Redesigning a minibinder against a PC4/YdbC family protein

The starting design was a minibinder of 63 residues whose three helices lay against a PC4/YdbC family single-stranded DNA-binding protein from Microvirga sp. HBU67558. All structures and binding effects described here were predicted by computation, not measured.

Target sequence: MQRETPETIIATIPKNGSEEIRVRLNEYRRDYYVDLRVFAAFKSDDPERQPTKKGVSVHIGKLDELMDALVQARAEAERQGLLKHSEEQDWRALA

Starting design: FSFSFERLLGMSQRELARFLLFFLEGLLPVLRRAAKRGNEQAKEMAETVEEIIEAIRNYLKNS

Binder helix 1 hydrogen-bonded to target Asp64 and set Phe5 against target Leu25, Val34 and Ile60. Helix 2 laid Phe19, Phe22 and Phe23 on a hydrophobic surface that included target Met67, Leu70, Val71 and Trp91. Helix 3 crossed the target's strands, where binder Glu51 formed salt bridges with target Lys15 and Lys54. Each round made substitutions in the working design, meaning the best binder up to that point.

Round 1. A55D replaced a helix 3 alanine that rested against target Lys15. The variant's predicted grip loosened greatly, and it was discarded. No reliable binding pose emerged. Aspartate might seem a natural partner for lysine, but this spot probably lacked the room or water exposure that a carboxylate needs.

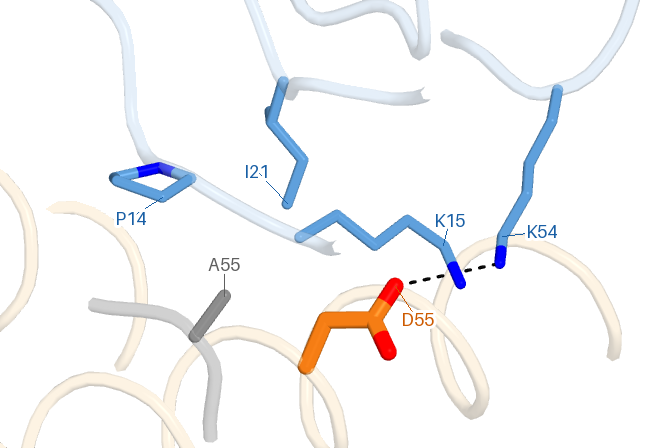
A55D near target Pro14, Lys15, Ile21 and Lys54, with the old side chain gray, the new one orange and target residues blue. Here and below, any dashes link polar atoms that lie close in one sampled model; the description keeps to bonds found in a majority of the models.

Round 2. E15Q/L16I altered helix 2, where Glu15 touched target Ala95 and Leu16 touched target Val23. With both in place, the binder was predicted to outbind the starting design, and it became the working design. Gln15 added a hydrogen bond to the backbone of target Leu94, while Ile16 leaned on target Ala11. Removing a negative charge near the target's C-terminus may have helped, though neither substitution was tested alone.

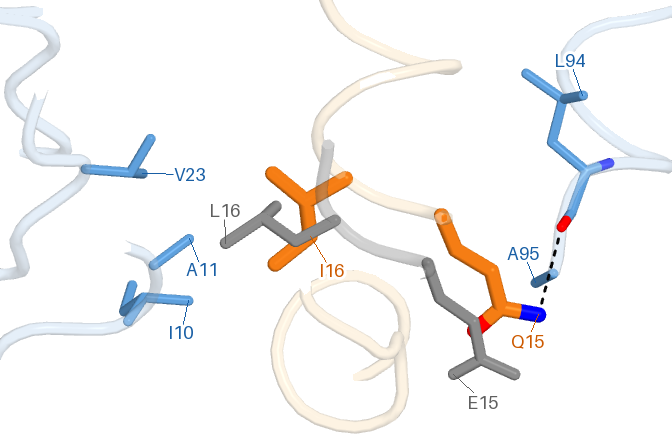
E15Q/L16I with target Ile10, Ala11, Val23, Leu94 and Ala95.

Round 3. L9I/F22W changed Leu9 in helix 1, which grazed target Ile10, and Phe22 in helix 2, which now lay against target Arg74 and Trp91. The pair made predicted binding weaker and was dropped. Ile9 had no lasting contact. Trp22 additionally reached target Met67, Val71 and Gln89, but helix 1 lost hydrogen bonds to target Asp64 and Arg92, suggesting that local gains came at a cost elsewhere.

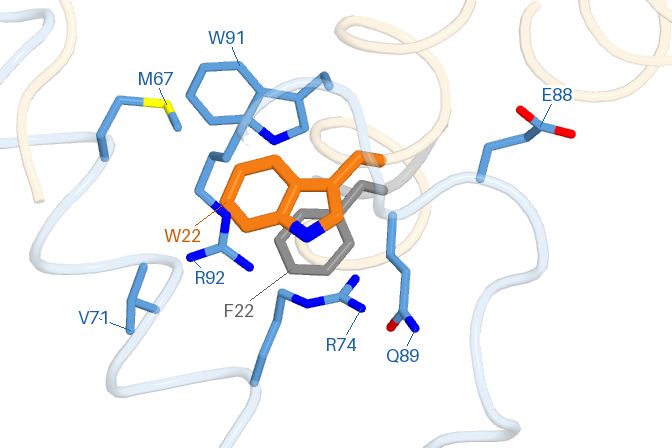
F22W among target Met67, Val71, Arg74, Gln89 and Trp91.

Round 4. S2E/Y59W replaced Ser2, a loop residue that brushed target Asp64, and Tyr59 in helix 3, which covered target Ile13 and Pro14. This form was predicted to grip far less tightly and was set aside. Trp59 found no new partners, Glu2 made no stable contact, and the same helix 1 hydrogen bonds disappeared. Repulsion between Glu2 and target Asp64 was one plausible cause.

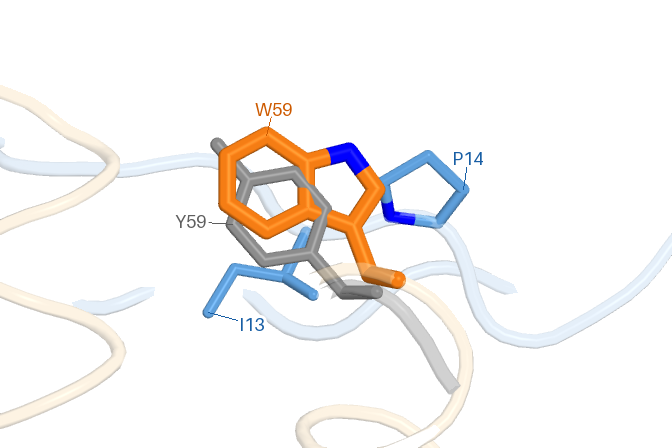
Y59W beside target Ile13 and Pro14.

Round 5. F19V/E51Q shrank a helix 2 residue touching target Met67 and Trp91 and neutralized the helix 3 partner of target Lys15 and Lys54. The computed effect on binding was strongly negative, so the working design stood. The variant could not be placed reliably. Losing either the ring or the salt bridges could have been responsible.

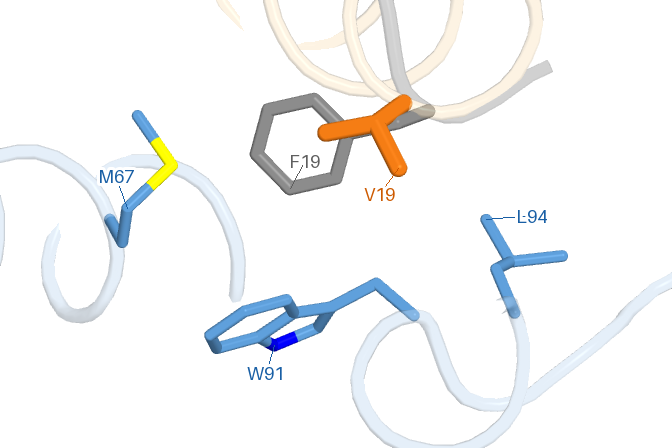
F19V overlaid on the earlier design's pose, near target Met67, Trp91 and Leu94.

Round 6. I56W enlarged a helix 3 residue that touched target Ile13. The modelled grip loosened sharply, and isoleucine stayed. Trp56 also reached target Ile21 and Leu36, yet binder Arg7 and Gln15 lost hydrogen bonds near the target's C-terminus. The bulky ring may have wedged the binder out of position, so extra contacts did not mean a better fit.

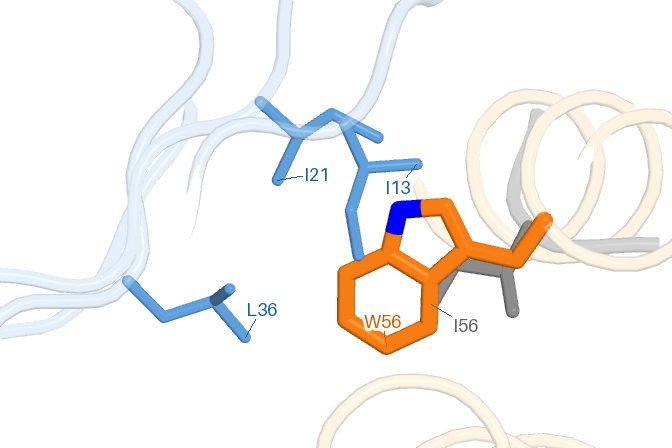
I56W against target Ile13, Ile21 and Leu36.

Round 7. F22E/F23I removed neighboring rings from helix 2, where Phe22 touched target Arg74 and Trp91, and Phe23 touched target Met67, Leu70, Val71 and Trp91. With these in place, the binder was predicted to fall far short of the working design and was discarded. Glu22 hydrogen-bonded to target Trp91 but formed no salt bridge with Arg74, and Ile23 retained only target Met67 and Leu70. The hydrophobic surface was probably left poorly covered.

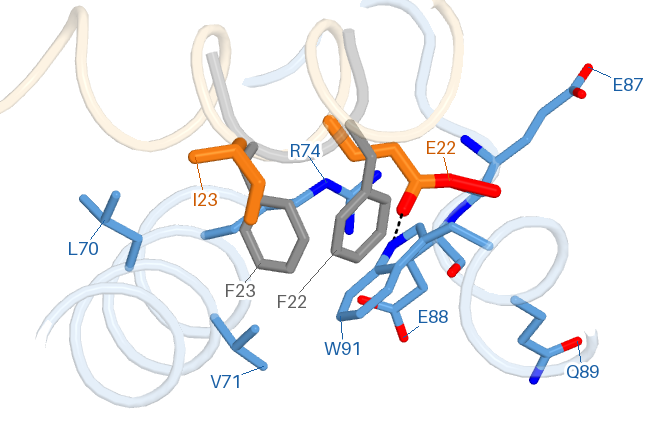
F22E/F23I with target Leu70, Val71, Arg74 and Trp91.

Round 8. F22W alone enlarged the ring lying against target Arg74 and Trp91. It made predicted binding weaker and was not kept. Trp22 added target Val71 and Glu88, but binder Arg7 let go of target Arg92, and binder Leu27 of target Leu70. In these surroundings tryptophan apparently displaced other contacts, which could also account for round 3.

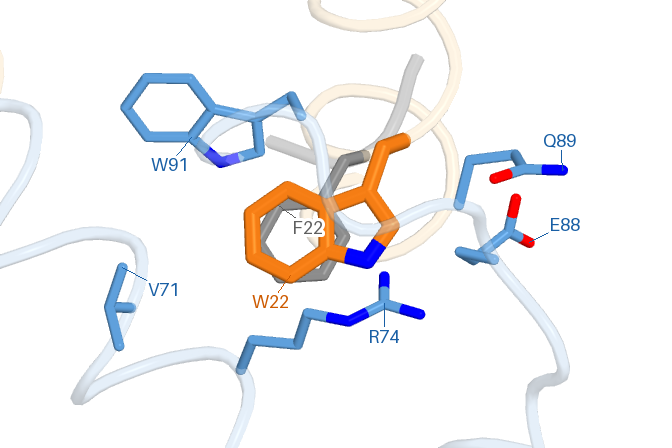
F22W beside target Val71, Arg74, Glu88 and Trp91.

Round 9. F23D put an acid in place of the ring touching target Met67, Leu70, Val71 and Trp91. This form gripped far less tightly in the prediction and was rejected. No dependable pose was found. Burying a charge among nonpolar side chains is costly, and that was the likely reason.

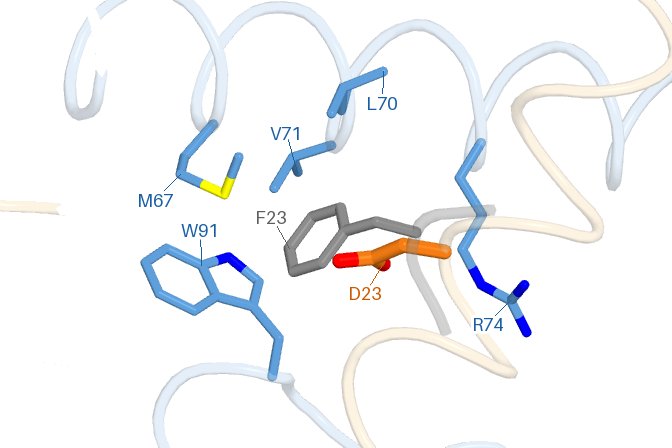
F23D overlaid on the earlier design's pose, near target Met67, Leu70, Val71 and Trp91.

Round 10. F19V alone trimmed the side chain resting on target Met67 and Trp91. Its predicted effect on binding was positive, and it joined the working design. Val19 still touched target Trp91, and binder Phe22 gained target Leu94, although binder Gln15 lost its hydrogen bond there. The smaller residue may have let the target's C-terminal helix settle better. By inference, E51Q had been the liability in round 5.

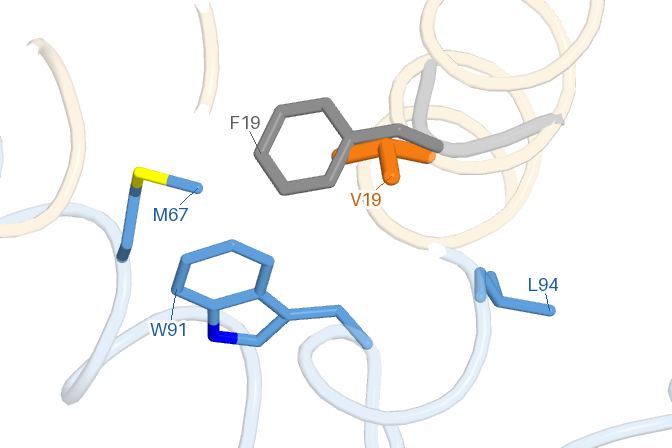
F19V with target Met67, Trp91 and Leu94.

Round 11. F5P replaced the helix 1 ring seated on target Leu25, Val34 and Ile60. The predicted grip loosened, so phenylalanine stayed. Pro5 touched target Tyr32 and Ile60, while binder Ser4 lost its hold on target Leu63 and Asp64. Proline probably filled the patch poorly and shifted the start of the helix.

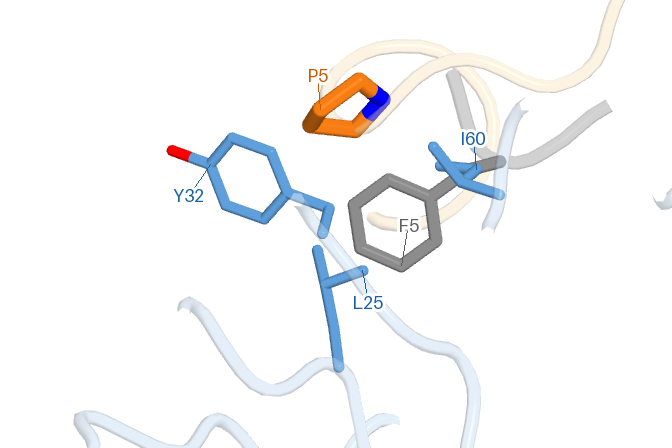
F5P near target Leu25, Tyr32 and Ile60, with the old binder overlaid on the new pose.

Round 12. F22Y/L24E changed Phe22, by now against target Arg74, Glu88, Gln89, Trp91 and Leu94, and nearby Leu24, which had no persistent target contact. With the pair in place, the binder was predicted to underperform the working design by a wide margin and was dropped. No trustworthy pose remained to explain why. Either the added hydroxyl or the new charge may have been unfavorably buried.

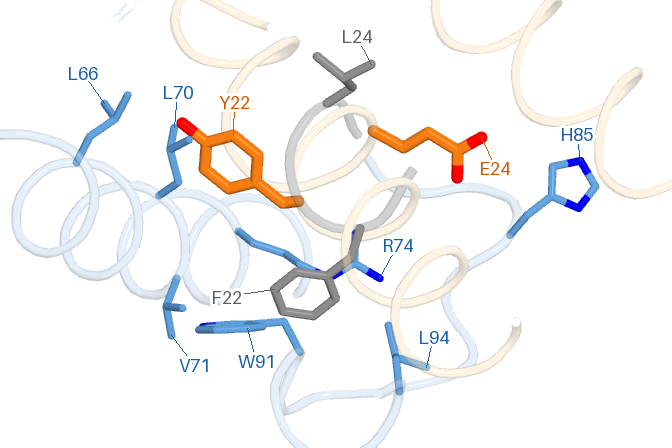
F22Y/L24E overlaid on the earlier design's pose, near target Leu66, Leu70, Arg74 and Trp91.

Round 13. F22W/P29V enlarged that same ring and replaced a helix 2 proline touching target Ala77 and Leu82. The pair made predicted binding stronger and was carried forward. Trp22 nestled among target Met67, Leu70, Val71, Arg74, Asp90, Trp91 and Leu94, while Val29 met target Ala77 and Leu83. Since tryptophan had hurt earlier, context seemed to matter. Binder Val19 may have made room for it, or removing proline may have relaxed the helix, but neither explanation was isolated.

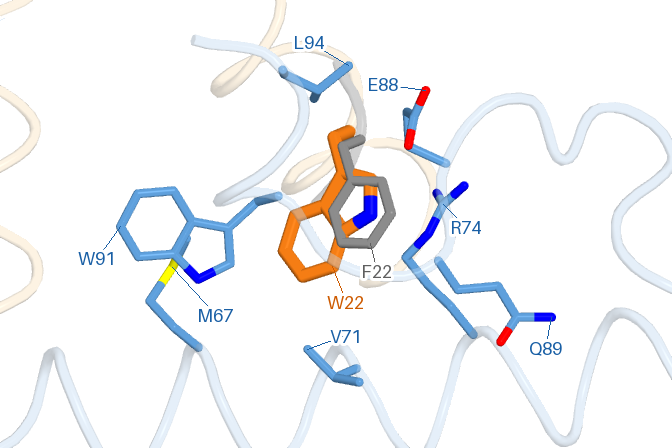
F22W among target Met67, Val71, Arg74, Trp91 and Leu94.

Round 14. I16L/V19F restored two starting residues, where Ile16 touched target Ala11 and Val19 touched target Trp91 and Leu94. This form was predicted to grip less tightly and was not kept. Leu16 only skimmed the target's strands, and Phe19 traded target Leu94 for Met67. Crowding between binder Phe19 and Trp22 would fit rounds 3 and 8, though Leu16 may have contributed.

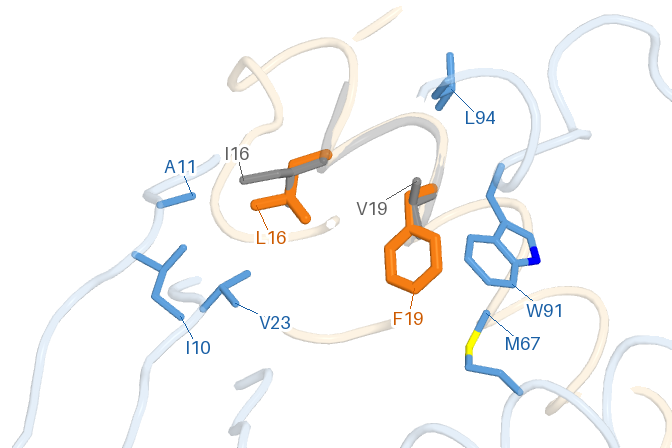
I16L/V19F with target Ala11, Val23, Met67, Trp91 and Leu94.

Round 15. I52G/I56T cut back helix 3, where Ile52 sat on target Ile21, Leu36 and Val38, and Ile56 lightly touched target Ile13 and Ile21. The computed effect on binding was strongly negative, and both isoleucines stayed. The replacements hardly reached the target. Lost hydrophobic packing was the likely cause, perhaps compounded by glycine destabilizing the helix.

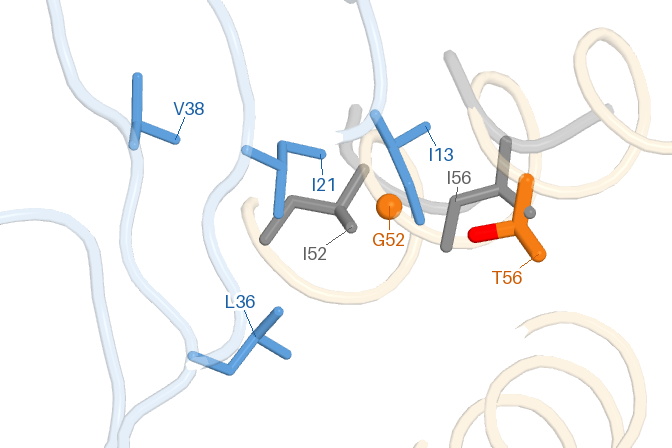
I52G/I56T over target Ile13, Ile21, Leu36 and Val38.

Round 16. R18E reversed the charge of a helix 2 residue that lay on target Leu94 and hydrogen-bonded to its backbone. The predicted grip loosened greatly, and arginine was retained. Glu18 held no stable contact, and binder Ser2 and Ser4 lost hydrogen bonds to target Asp64. The target's acidic C-terminal stretch may have repelled the glutamate.

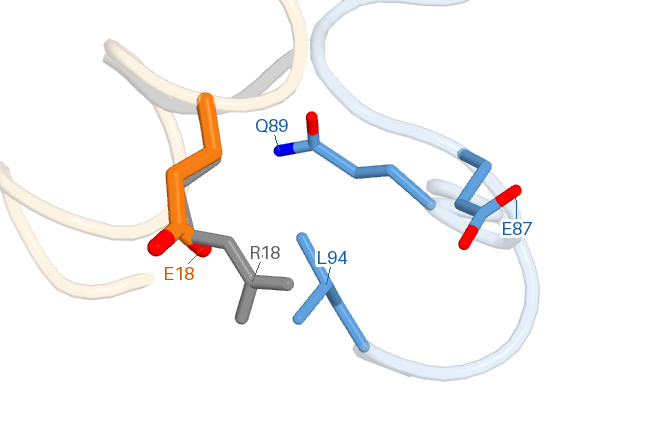
R18E near target Glu87, Gln89 and Leu94.

Round 17. F3N/S4R altered the start of helix 1. Both old residues bonded to target Asp64 through their backbones, and Ser4 also did so through its hydroxyl while touching target Leu63 and Trp91. With these substitutions, the binder was predicted to trail far behind the working design and was discarded. Asn3 lost touch, and Arg4 formed a salt bridge with target Asp68. That bridge apparently could not replace the close fit around target Asp64.

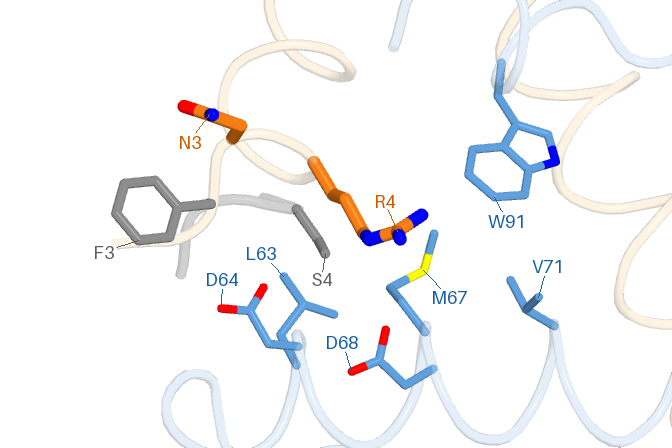
F3N/S4R with target Leu63, Asp64, Asp68 and Trp91.

Round 18. F5I/L20A shrank Phe5, which touched target Ile10, Leu25, Val34 and Ile60, and Leu20 in helix 2, which touched target Val23 and Leu36. The pair made predicted binding essentially no different, and the working design stood. Ile5 kept only target Ile60, and Ala20 scarcely met target Leu36. Binder Leu8 and Ile16 picked up target Ile10, but the contacts did not fully explain the tolerance.

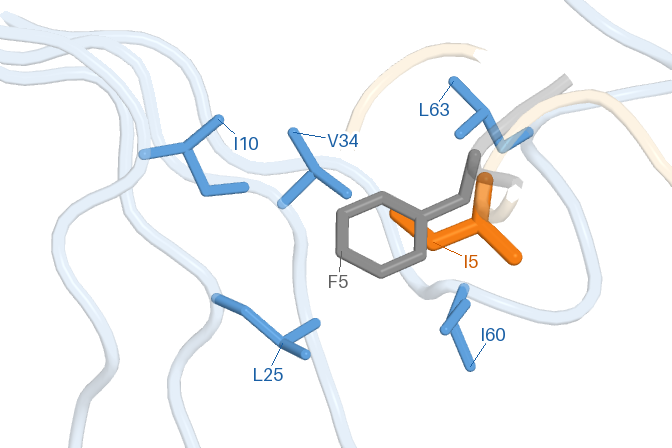
F5I among target Ile10, Leu25, Val34 and Ile60.

Round 19. E25R/A55S changed Glu25 in helix 2, which formed a salt bridge with target Arg74, and Ala55, which rested on target Lys15. This form was predicted to grip far less tightly and was rejected. Arg25 paired with target Glu88 but sat near the positive Arg74, Ser55 still touched target Lys15, and binder Ser4 lost its bonds to target Asp64. Charge repulsion was a plausible cause, although a polar residue at position 55 may also have hurt.

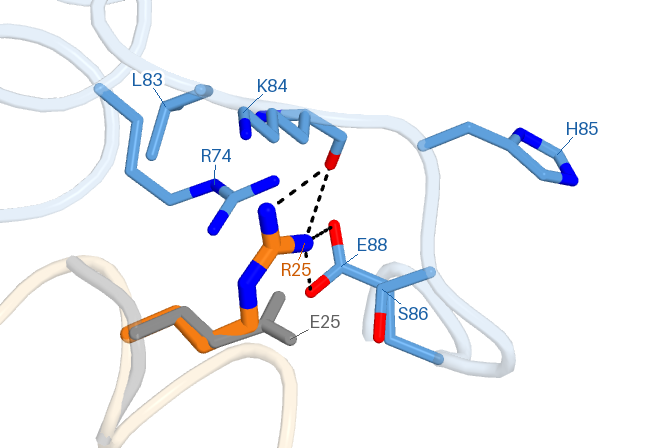
E25R near target Arg74, Lys84, Ser86 and Glu88.

The best design overall came from round 13 and carried E15Q/L16I/F19V/F22W/P29V. It was predicted to bind far better than the starting design, and its interface was modelled with confidence.

Final design: FSFSFERLLGMSQRQIARVLLWFLEGLLVVLRRAAKRGNEQAKEMAETVEEIIEAIRNYLKNS

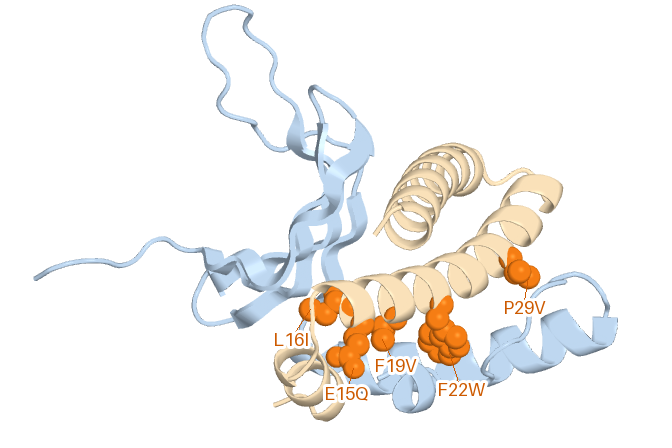
The final complex, with the target pale blue, the binder pale orange and side chains that differ from the start as orange spheres.

For this target, the predictions favored a hydrophobic center on binder helix 2, with phenylalanine at 23 and a large ring at 22 covering the surface around target Met67, Leu70 and Trp91. Tryptophan at 22 was favored only alongside valines at 19 and 29. Glutamine at 15 and isoleucine at 16 were favored as a pair. On helix 3, the preferred designs kept isoleucines at 52 and 56 and a small alanine at 55 facing the target's strands, while elsewhere positions 5 and 20 tolerated isoleucine and alanine together.

Around that center, the predictions favored keeping binder Ser4 at target Asp64, Arg18 at target Leu94, Glu25 at target Arg74, and Glu51 at target Lys15 and Lys54, although only Arg18 was tested singly. They disfavored acids at binder positions 18, 23 and 55, proline at 5, tryptophan at 56, and most changes that bought local contacts at the expense of the helix 1 hydrogen bonds.